The target is an alkylhydroperoxidase family enzyme with a CxxC motif, and its sequence here may cover just one domain.

Target sequence: MFASLVAPITPPYDADTEALLKKWMPPGAPFEPLSLFRTLAQTPDLMSAMLPLGAYFLGGQSPLTVRLREILILRTCTNSGCGYEWGIHATAFGTAANLSADDIHALHRKGADDDRWTAAEAAAIRLCDALCAGQTADEATKAEARAHFDKECLLAITVLTGWYQTVAKVANTCCDGPEAWAGGFPKAAE

The site includes a proline-rich loop from Pro26 to Phe31, a helical stretch from Ala90 to Ala96, residues between Leu99 and His105, and a loop around Trp181. It offers nonpolar surfaces interspersed with backbone groups available for hydrogen bonding.

The starting design is a 65-residue minibinder: QIDPANRQYYINFYGLYPALAILNPSPELIEKVREMLSKLTPEEQKEVLELGEKIAKRIKELKGQ

Predicted complex (target, then binder):
């Protein structure tokens, strides 16, 4: 039986909590604030310190393309067993990232071991897998990534991977299921 | 008016509004979509609606429909 370490709050919210949740949700959203945000809002100073980093990666300031960013987020979620965040990104961002459903399923099941990825994409996926499996990557993996990406991108990839591992830990430990509109990891083929 | 620094973030999420309305329409949801669109430029409205159709299709594909 799943029991949240710290369960997400539900309405009604006090005024300060409501303002904090609205700040990070799009205005007029037809769904409740994300379970992740309803969890973090219970530590508002930490939430306010964390979420600007998420906005940096998902906005226009990141050196990563939308496609590469979403590949790495989805792959980090796979490596972290986080169907919660995987489902949000596959649903909300996969189209904007120009990732087909087949691309998303191949990424989840095979990672870089598929011919659809460019050499740069495969290098980034391998770096992500190495960082998720341990604390660093071997010299060959680092050299492959350096051949395709500049310093800003390499640092962004490294930080993004760790950031979504942090998100995954909160979601896996505290959130009690995927967002209704997103679902979780794909089921086995039917 | 969308903050330029976060434009892509908001556009991606705004696409969910019409996608959800396509998949499970209700008068309340349709009104929320209309209200959201009224705050966007015509170019943004077109982008959001096109994205919504694609997201609705993607949801069906990811869930195996």
């Amino acid at each position: 039986m799943f029991a949240s370490l710290v369960a997400p709050i539900t309405p009604p919210y006090d005024a300060d909590t409501e303002a904090l949740l609205k700040k990070w949700m799009p205005p007029g959203a037809p769904f409740e604030p994300l379970s992740l945000f309803r969890t973090l809002a219970q530590t508002p100073d930490l939430m306010s310190a964390m979420l600007p980093l998420g906005a940096y990666f998902l906005g226009g300031q990141s050196p990563l393309t939308v496609r590469l960013r979403e590949i790495l987020i989805l792959r980090t979620c796979t490596n972290s067993g986080c169907g919660y965040e995987w489902g949000i990104h596959a649903t909300a961002f996969g189209t904007a990232a120009n990732l087909s459903a087949d691309d998303i399923h191949a990424l989840h099941r095979k990672g870089a071991d598929d011919d659809r990825w460019t050499a740069a994409e495969a290098a980034a996926i391998r770096l992500c897998d190495a960082l998720c499996a341990g604390q660093t990557a071997d010299e060959a993996t680092k050299a492959e990534a350096r051949a395709h990406f500049d310093k800003e991108c390499l640092l962004a990839i490294t930080v993004l991977t760790g950031w979504y591992q942090t998100v995954a830990k909160v979601a896996n430990t505290c959130c009690d299921g995927p967002e209704a509109w997103a679902g979780g990891f794909p089921k086995a083929a039917e | 008016q969308i903050d330029p620094a976060n434009r892509q973030y908001y556009i991606n999420f705004y696409g969910l509004y019409p996608a959800l309305a396509i998949l499970n329409p209700s008068p309340e949801l349709i009104e929320k979509v209309r209200e959201m669109l009224s705050k966007l430029t015509p170019e943004e409205q077109k982008e959001v609606l096109e994205l919504g159709e694609k997201i609705a299709k993607r949801i069906k594909e990811l869930k195996g429909q």

All structures and binding outcomes here come from computation, not measurement. Each variant is compared with the baseline, the best design so far.

## Variant 1: Tyr9Val and Lys54His

What happens when the binder takes Tyr9Val in helix 1 and Lys54His in helix 3?

Prediction: Binding is weaker, so the starting design remains the baseline. Neither design can be placed reliably on the target, which leaves no contacts to explain the result.

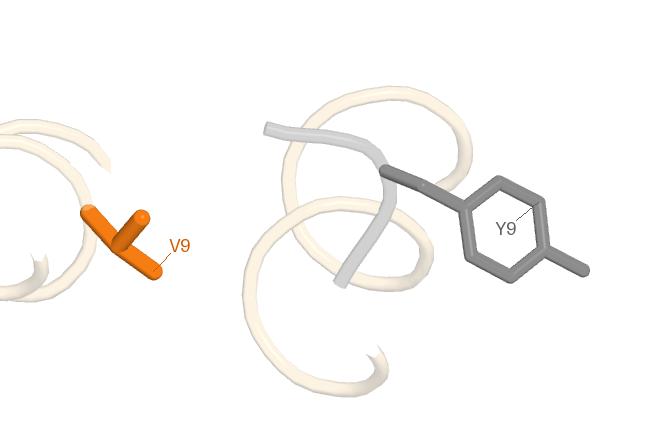
Tyr9Val, with the old binder overlaid on the new pose and no target residue near enough to draw; close-ups show old side chains in gray, new ones in orange and target residues in blue. The close-ups each come from a single predicted structure, whose polar contacts are dashed; a bond that most other predictions lack is treated as absent in the text.

## Variant 2: Phe13Tyr

Does Phe13Tyr, which adds a hydroxyl to a ring in helix 1, make a difference?

Prediction: Affinity is about the same, and Phe13 stays. With the binding mode still uncertain, we cannot tell what the hydroxyl meets.

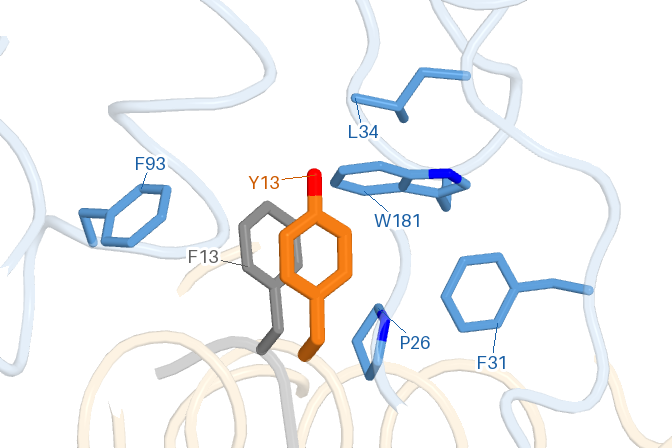
Phe13Tyr with target Pro26, Phe31, Leu34, Phe93 and Trp181.

## Variant 3: Ala5His

How about Ala5His, in a loop near the binder's N-terminus?

Prediction: Binding is essentially unchanged, and Ala5 is retained. The larger, more polar side chain leaves the binder's placement unresolved.

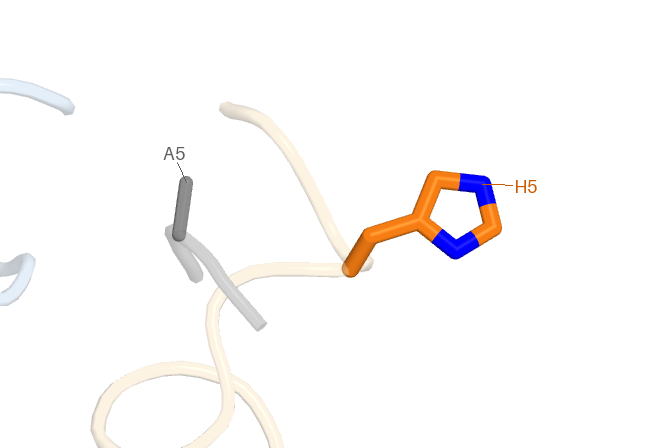
Ala5His, with the old binder overlaid on the new pose and no target residue within drawing range.

## Variant 4: Ile55Thr

What follows from Ile55Thr, which puts a smaller, polar residue in helix 3?

Prediction: Affinity increases, and this variant becomes the baseline. The binder now has a well-defined pose, in which its Thr55 hydrogen bonds to target Thr95. Pairing these polar residues may help settle the binder at this stage, although we have no reliable earlier pose for comparison.

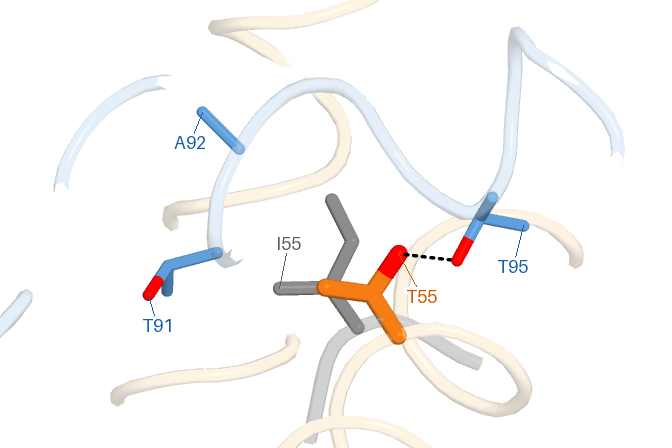
Ile55Thr with target Thr91, Ala92 and Thr95.

## Variant 5: Asn12Ser

Does shortening a polar side chain in helix 1 with Asn12Ser matter?

Prediction: Binding holds roughly steady, so Asn12 stays. Both residues rest against target Phe93, suggesting that either small polar side chain can supply this contact.

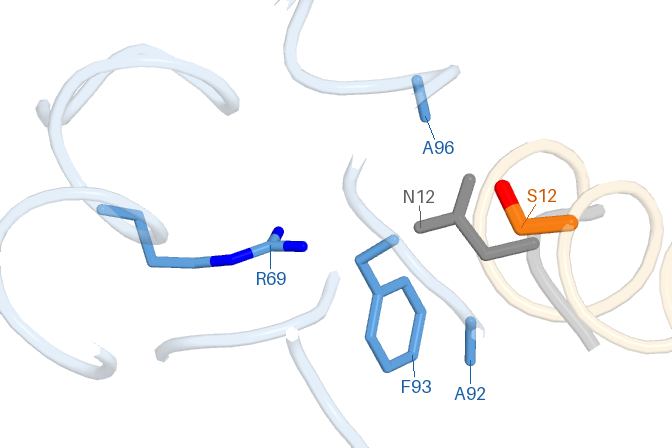
Asn12Ser with target Arg69, Ala92, Phe93 and Ala96.

## Variant 6: Lys32Met

Lys32Met removes a charge from helix 2 while keeping a long side chain. What should we expect?

Prediction: Affinity decreases, and Lys32 is kept. The lysine lies against target Pro30, whereas with methionine the binder's placement becomes uncertain again. Methionine could offer similar nonpolar contact, so the charged tip may be what is missed.

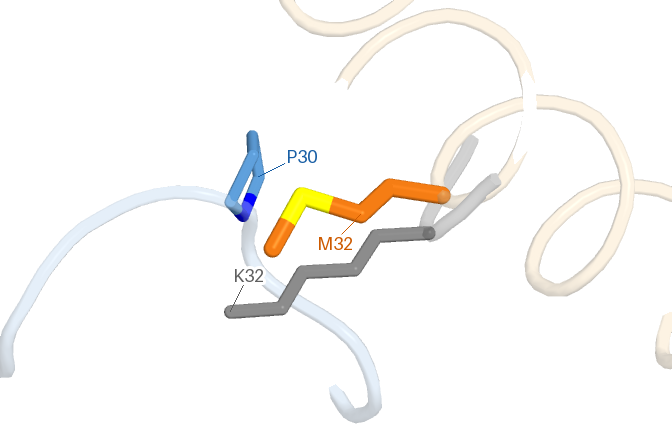
Lys32Met with target Pro30.

## Variant 7: Gln1Gly

What does removing the binder's first side chain with Gln1Gly do?

Prediction: Binding is stronger, and Gly1 is carried forward. Neither residue makes a persistent contact with the target, so any effect is presumably indirect. Elsewhere, binder Leu29 now meets target Phe31, and binder Gln65 gains hydrogen bonds to target Asp102 and His105.

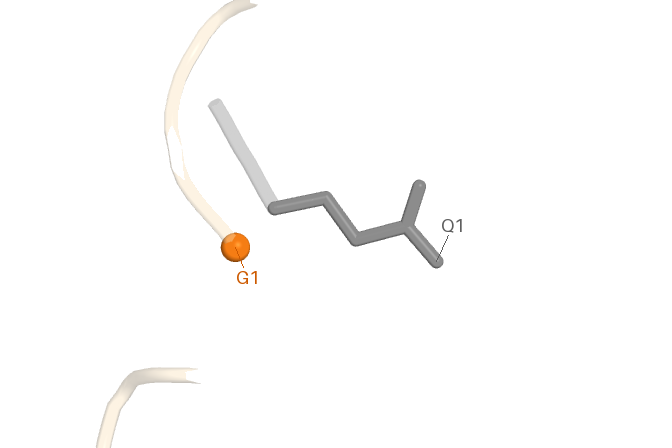
Gln1Gly, with no target residue close enough to show.

## Variant 8: Tyr10Glu and Lys63Arg

How does the binder respond to Tyr10Glu in helix 1 together with Lys63Arg in helix 3?

Prediction: Affinity increases, and both mutations enter the baseline. Binder Tyr10 contacts target Pro26 and Pro27, while Glu10 keeps only Pro27. Binder Lys63 merely grazes target Thr91 and the Trp181 loop, while Arg63 hydrogen bonds to the Trp181 backbone.

Binder Asn12 also gains a hydrogen bond to the target's Ala92 backbone, and binder Tyr14 and Leu16 meet target Pro27 and Thr91, respectively. Binder Tyr9, Phe13 and Leu29 lose contacts with target aromatic residues. Arginine's guanidinium group suits a backbone carbonyl, but neither mutation can take the credit alone.

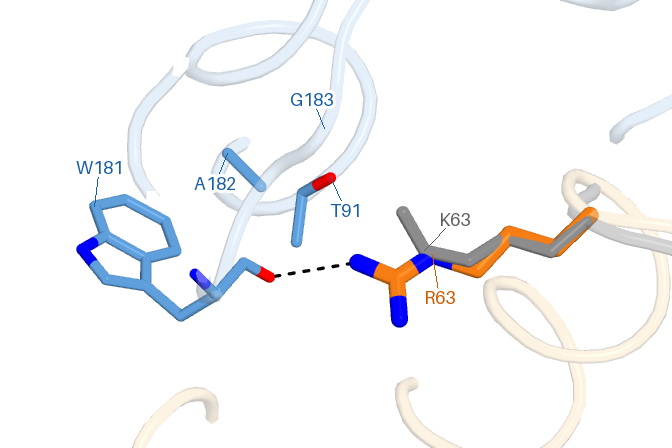
Lys63Arg with target Thr91, Trp181, Ala182 and Gly183.

## Variant 9: Lys39Met and Arg58Gln

What if Lys39Met in helix 2 and Arg58Gln in helix 3 each remove a positive charge?

Prediction: The pair weakens binding and is set aside. Binder position 39 has no lasting target contact in either form. Binder Arg58 lies along target Gly94, Thr95 and Leu99, hydrogen bonding to Thr95 and to the backbones of the other two. Gln58 shifts a backbone bond from Gly94 to Thr95 and loses the packing against Leu99.

Binder Asn12 and Lys32 also lose hydrogen bonds to the target backbone. This comparison cannot separate the two mutations.

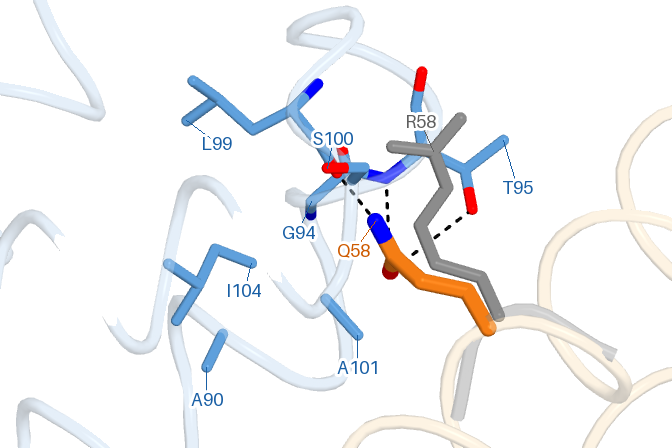
Arg58Gln with target Ala90, Gly94, Thr95, Leu99, Ser100, Ala101 and Ile104.

## Variant 10: Arg58Gln

What does Arg58Gln do by itself?

Prediction: Affinity decreases, and the baseline stands. The shorter glutamine makes the same local rearrangement. Binder Glu10 loses target Pro27, and binder Asn12 loses target Ala92 and Phe93. New contacts from binder Tyr9 to target Phe93 and binder Leu16 to target Phe31 apparently do not compensate.

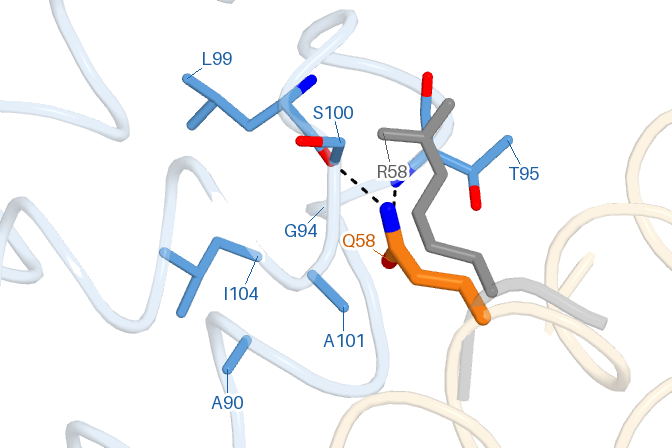
Arg58Gln beside target Ala90, Gly94, Thr95, Leu99, Ser100, Ala101 and Ile104.

## Variant 11: Pro18Val and Arg58Gln

And if Arg58Gln comes with Pro18Val in helix 1?

Prediction: Binding is stronger, and both mutations are adopted. Neither Pro18 nor Val18 steadily contacts the target. Binder Gln58 still hydrogen bonds to target Thr95 and Leu99, binder Phe13 gains target Pro27, and binder Asn12 again loses target Ala92 and Phe93.

Since Arg58Gln alone lowers predicted affinity, Pro18Val makes the difference in this background. Proline lacks the backbone NH used in helical hydrogen bonds, so replacing it may change how helix 1 presents its side chains.

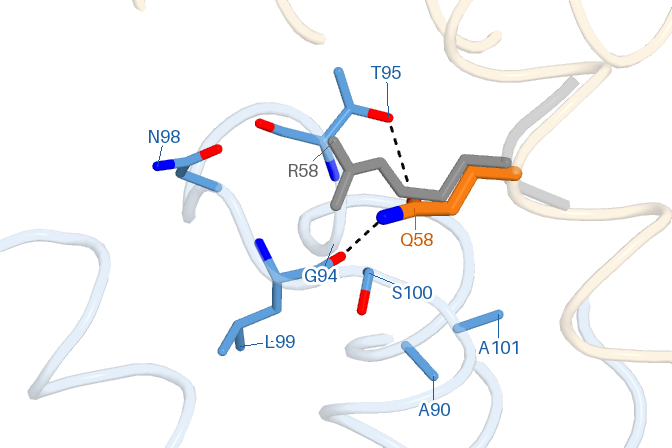
Arg58Gln with target Ala90, Gly94, Thr95, Asn98, Leu99, Ser100 and Ala101.

## Variant 12: Tyr17Gly

What is the effect of Tyr17Gly, next door in helix 1?

Prediction: Binding weakens, so Tyr17 stays. The tyrosine lies along the target loop from Pro27 to Phe31 and hydrogen bonds to the Pro27 and Ala29 backbones. Glycine only brushes Pro30, and other binder contacts reshuffle. Losing a ring suited to proline surfaces, along with its hydroxyl, probably explains the result, though glycine may also loosen the helix.

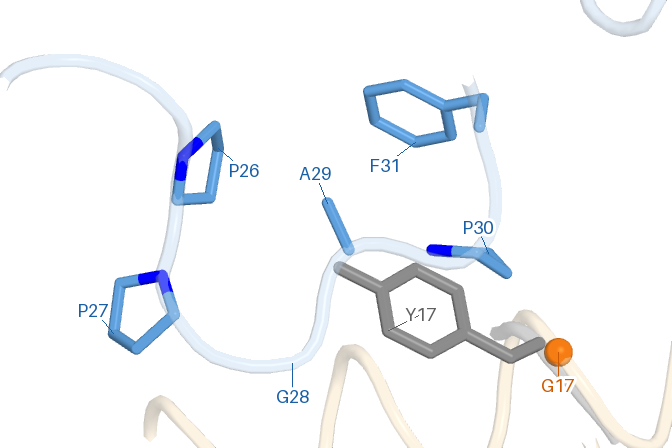
Tyr17Gly with the target loop from Pro26 to Phe31.

## Variant 13: Thr55Ile

What happens when Thr55Ile restores the starting residue?

Prediction: Affinity is about the same, and Thr55 remains. Isoleucine replaces the hydrogen bond to target Thr95 with packing against it, and binder Tyr9 and Gln58 gain packing on target Phe93 and Thr95, respectively. The hydrogen bond therefore seems dispensable here, and threonine's earlier advantage appears to depend on the surrounding sequence.

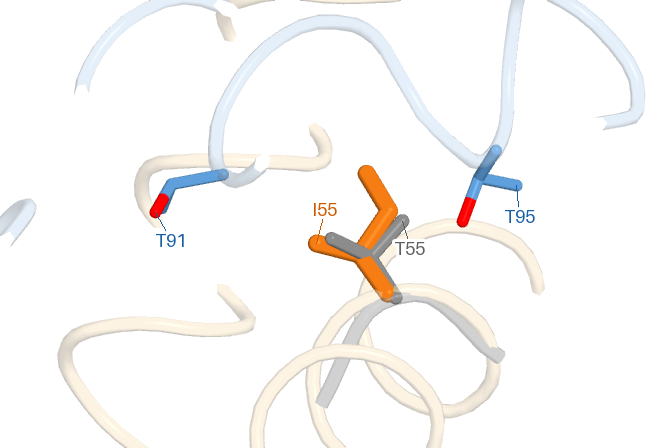
Thr55Ile with target Thr91 and Thr95.

## Variant 14: Gln58Leu

How does making this helix 3 position nonpolar with Gln58Leu play out?

Prediction: There is no clear change in binding, and Gln58 is kept. Leucine gives up the hydrogen bonds to target Thr95 and Leu99, keeps contact with Gly94, and reaches Ser100 and Ala101. The added packing may offset the lost polar interactions.

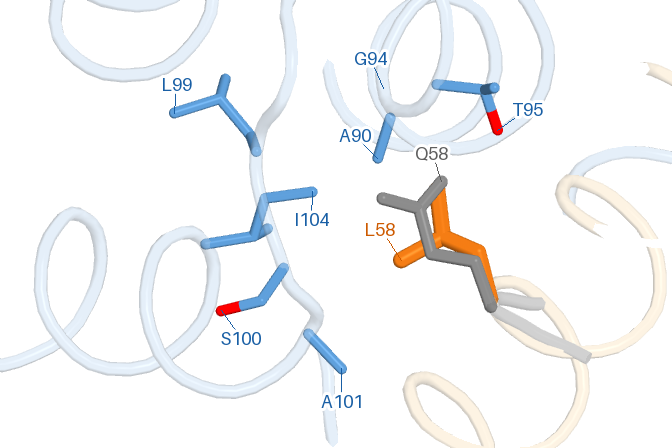
Gln58Leu with target Ala90, Gly94, Thr95, Leu99, Ser100, Ala101 and Ile104.

## Variant 15: Tyr17Trp and Ile59Ser

Tyr17Trp enlarges a ring in helix 1, and Ile59Ser shrinks a side chain in helix 3. What is the net effect?

Prediction: Binding is far weaker, and neither mutation is kept. Binder Trp17 still covers target Pro27 through Pro30, but lacks tyrosine's backbone hydrogen bonds and Phe31 contact. Binder Ile59 sits against target Thr91, which Ser59 scarcely reaches. Binder Glu10 and Phe13 also lose target Pro27, and binder Leu16 loses target Thr91. Disturbing two patches at once may explain the large drop, but each mutation's share is unknown.

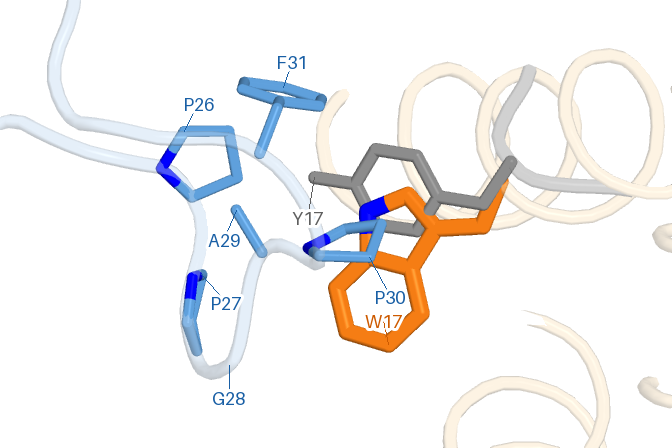
Tyr17Trp with target residues Pro26 through Phe31.

## Variant 16: Glu61Lys

Does reversing a charge in helix 3 with Glu61Lys shift the balance?

Prediction: Affinity stays about level, and Glu61 remains. Both side chains only skim target Ala101 and His105, suggesting that charge matters little at this edge. Binder Gln58 trades its interactions with target Gly94 and Thr95 for contact with Ser100.

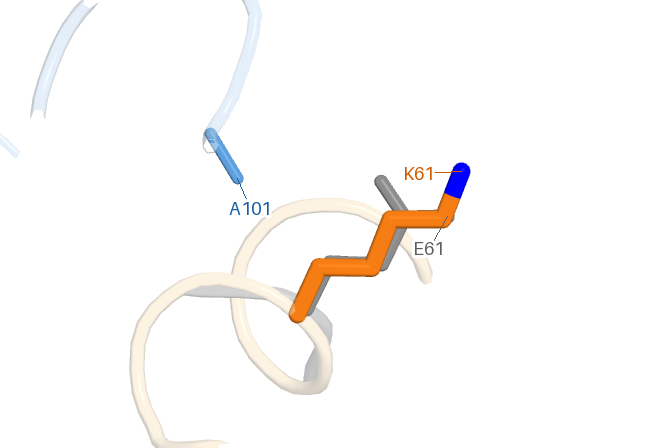
Glu61Lys with target Ala101.

## What the target wants

The best design carries Gln1Gly, Tyr10Glu, Pro18Val, Ile55Thr, Arg58Gln and Lys63Arg. Its predicted binding is far stronger than the starting design's, and its interface is modelled with confidence.

Final sequence: GIDPANRQYEINFYGLYVALAILNPSPELIEKVREMLSKLTPEEQKEVLELGEKTAKQIKELRGQ

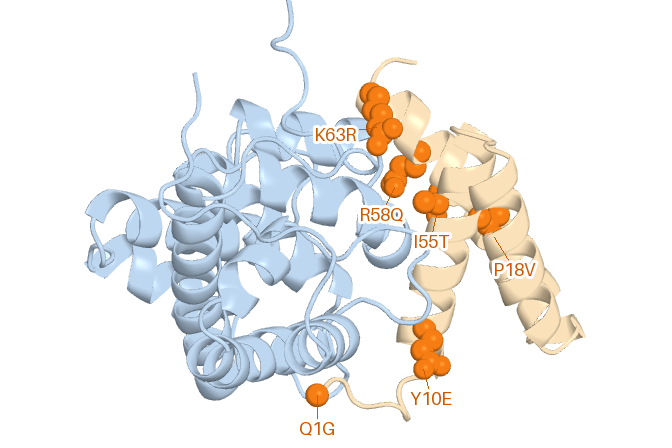
The final complex, with the target in pale blue, the binder in pale orange and side chains that differ from the start as orange spheres.

At the target's proline-rich loop, the predictions favor a ring that can also hydrogen bond to the backbone, as binder Tyr17 does. Binder Phe13, Leu20 and Leu29 add nonpolar contact there, and Lys32 bonds to the backbone of target Pro30.

Across the rest of the site, the favored design uses aliphatic side chains: binder Leu16 and Ile59 against target Thr91, and binder Leu62 among target Ala90, Ala101, Ile104 and His105. Binder Arg63 supplies a long hydrogen bond donor to the target's Trp181 backbone. None of these four is tested alone. Near target Thr95, binder positions 55 and 58 accept either the polar or the aliphatic residues compared above.

The predictions disfavor glycine at binder position 17, methionine at 32, Trp17 combined with Ser59, and Gln58 while Pro18 remains. They favor Gly1 and, alongside Gln58, Val18, so positions without steady target contacts also deserve attention.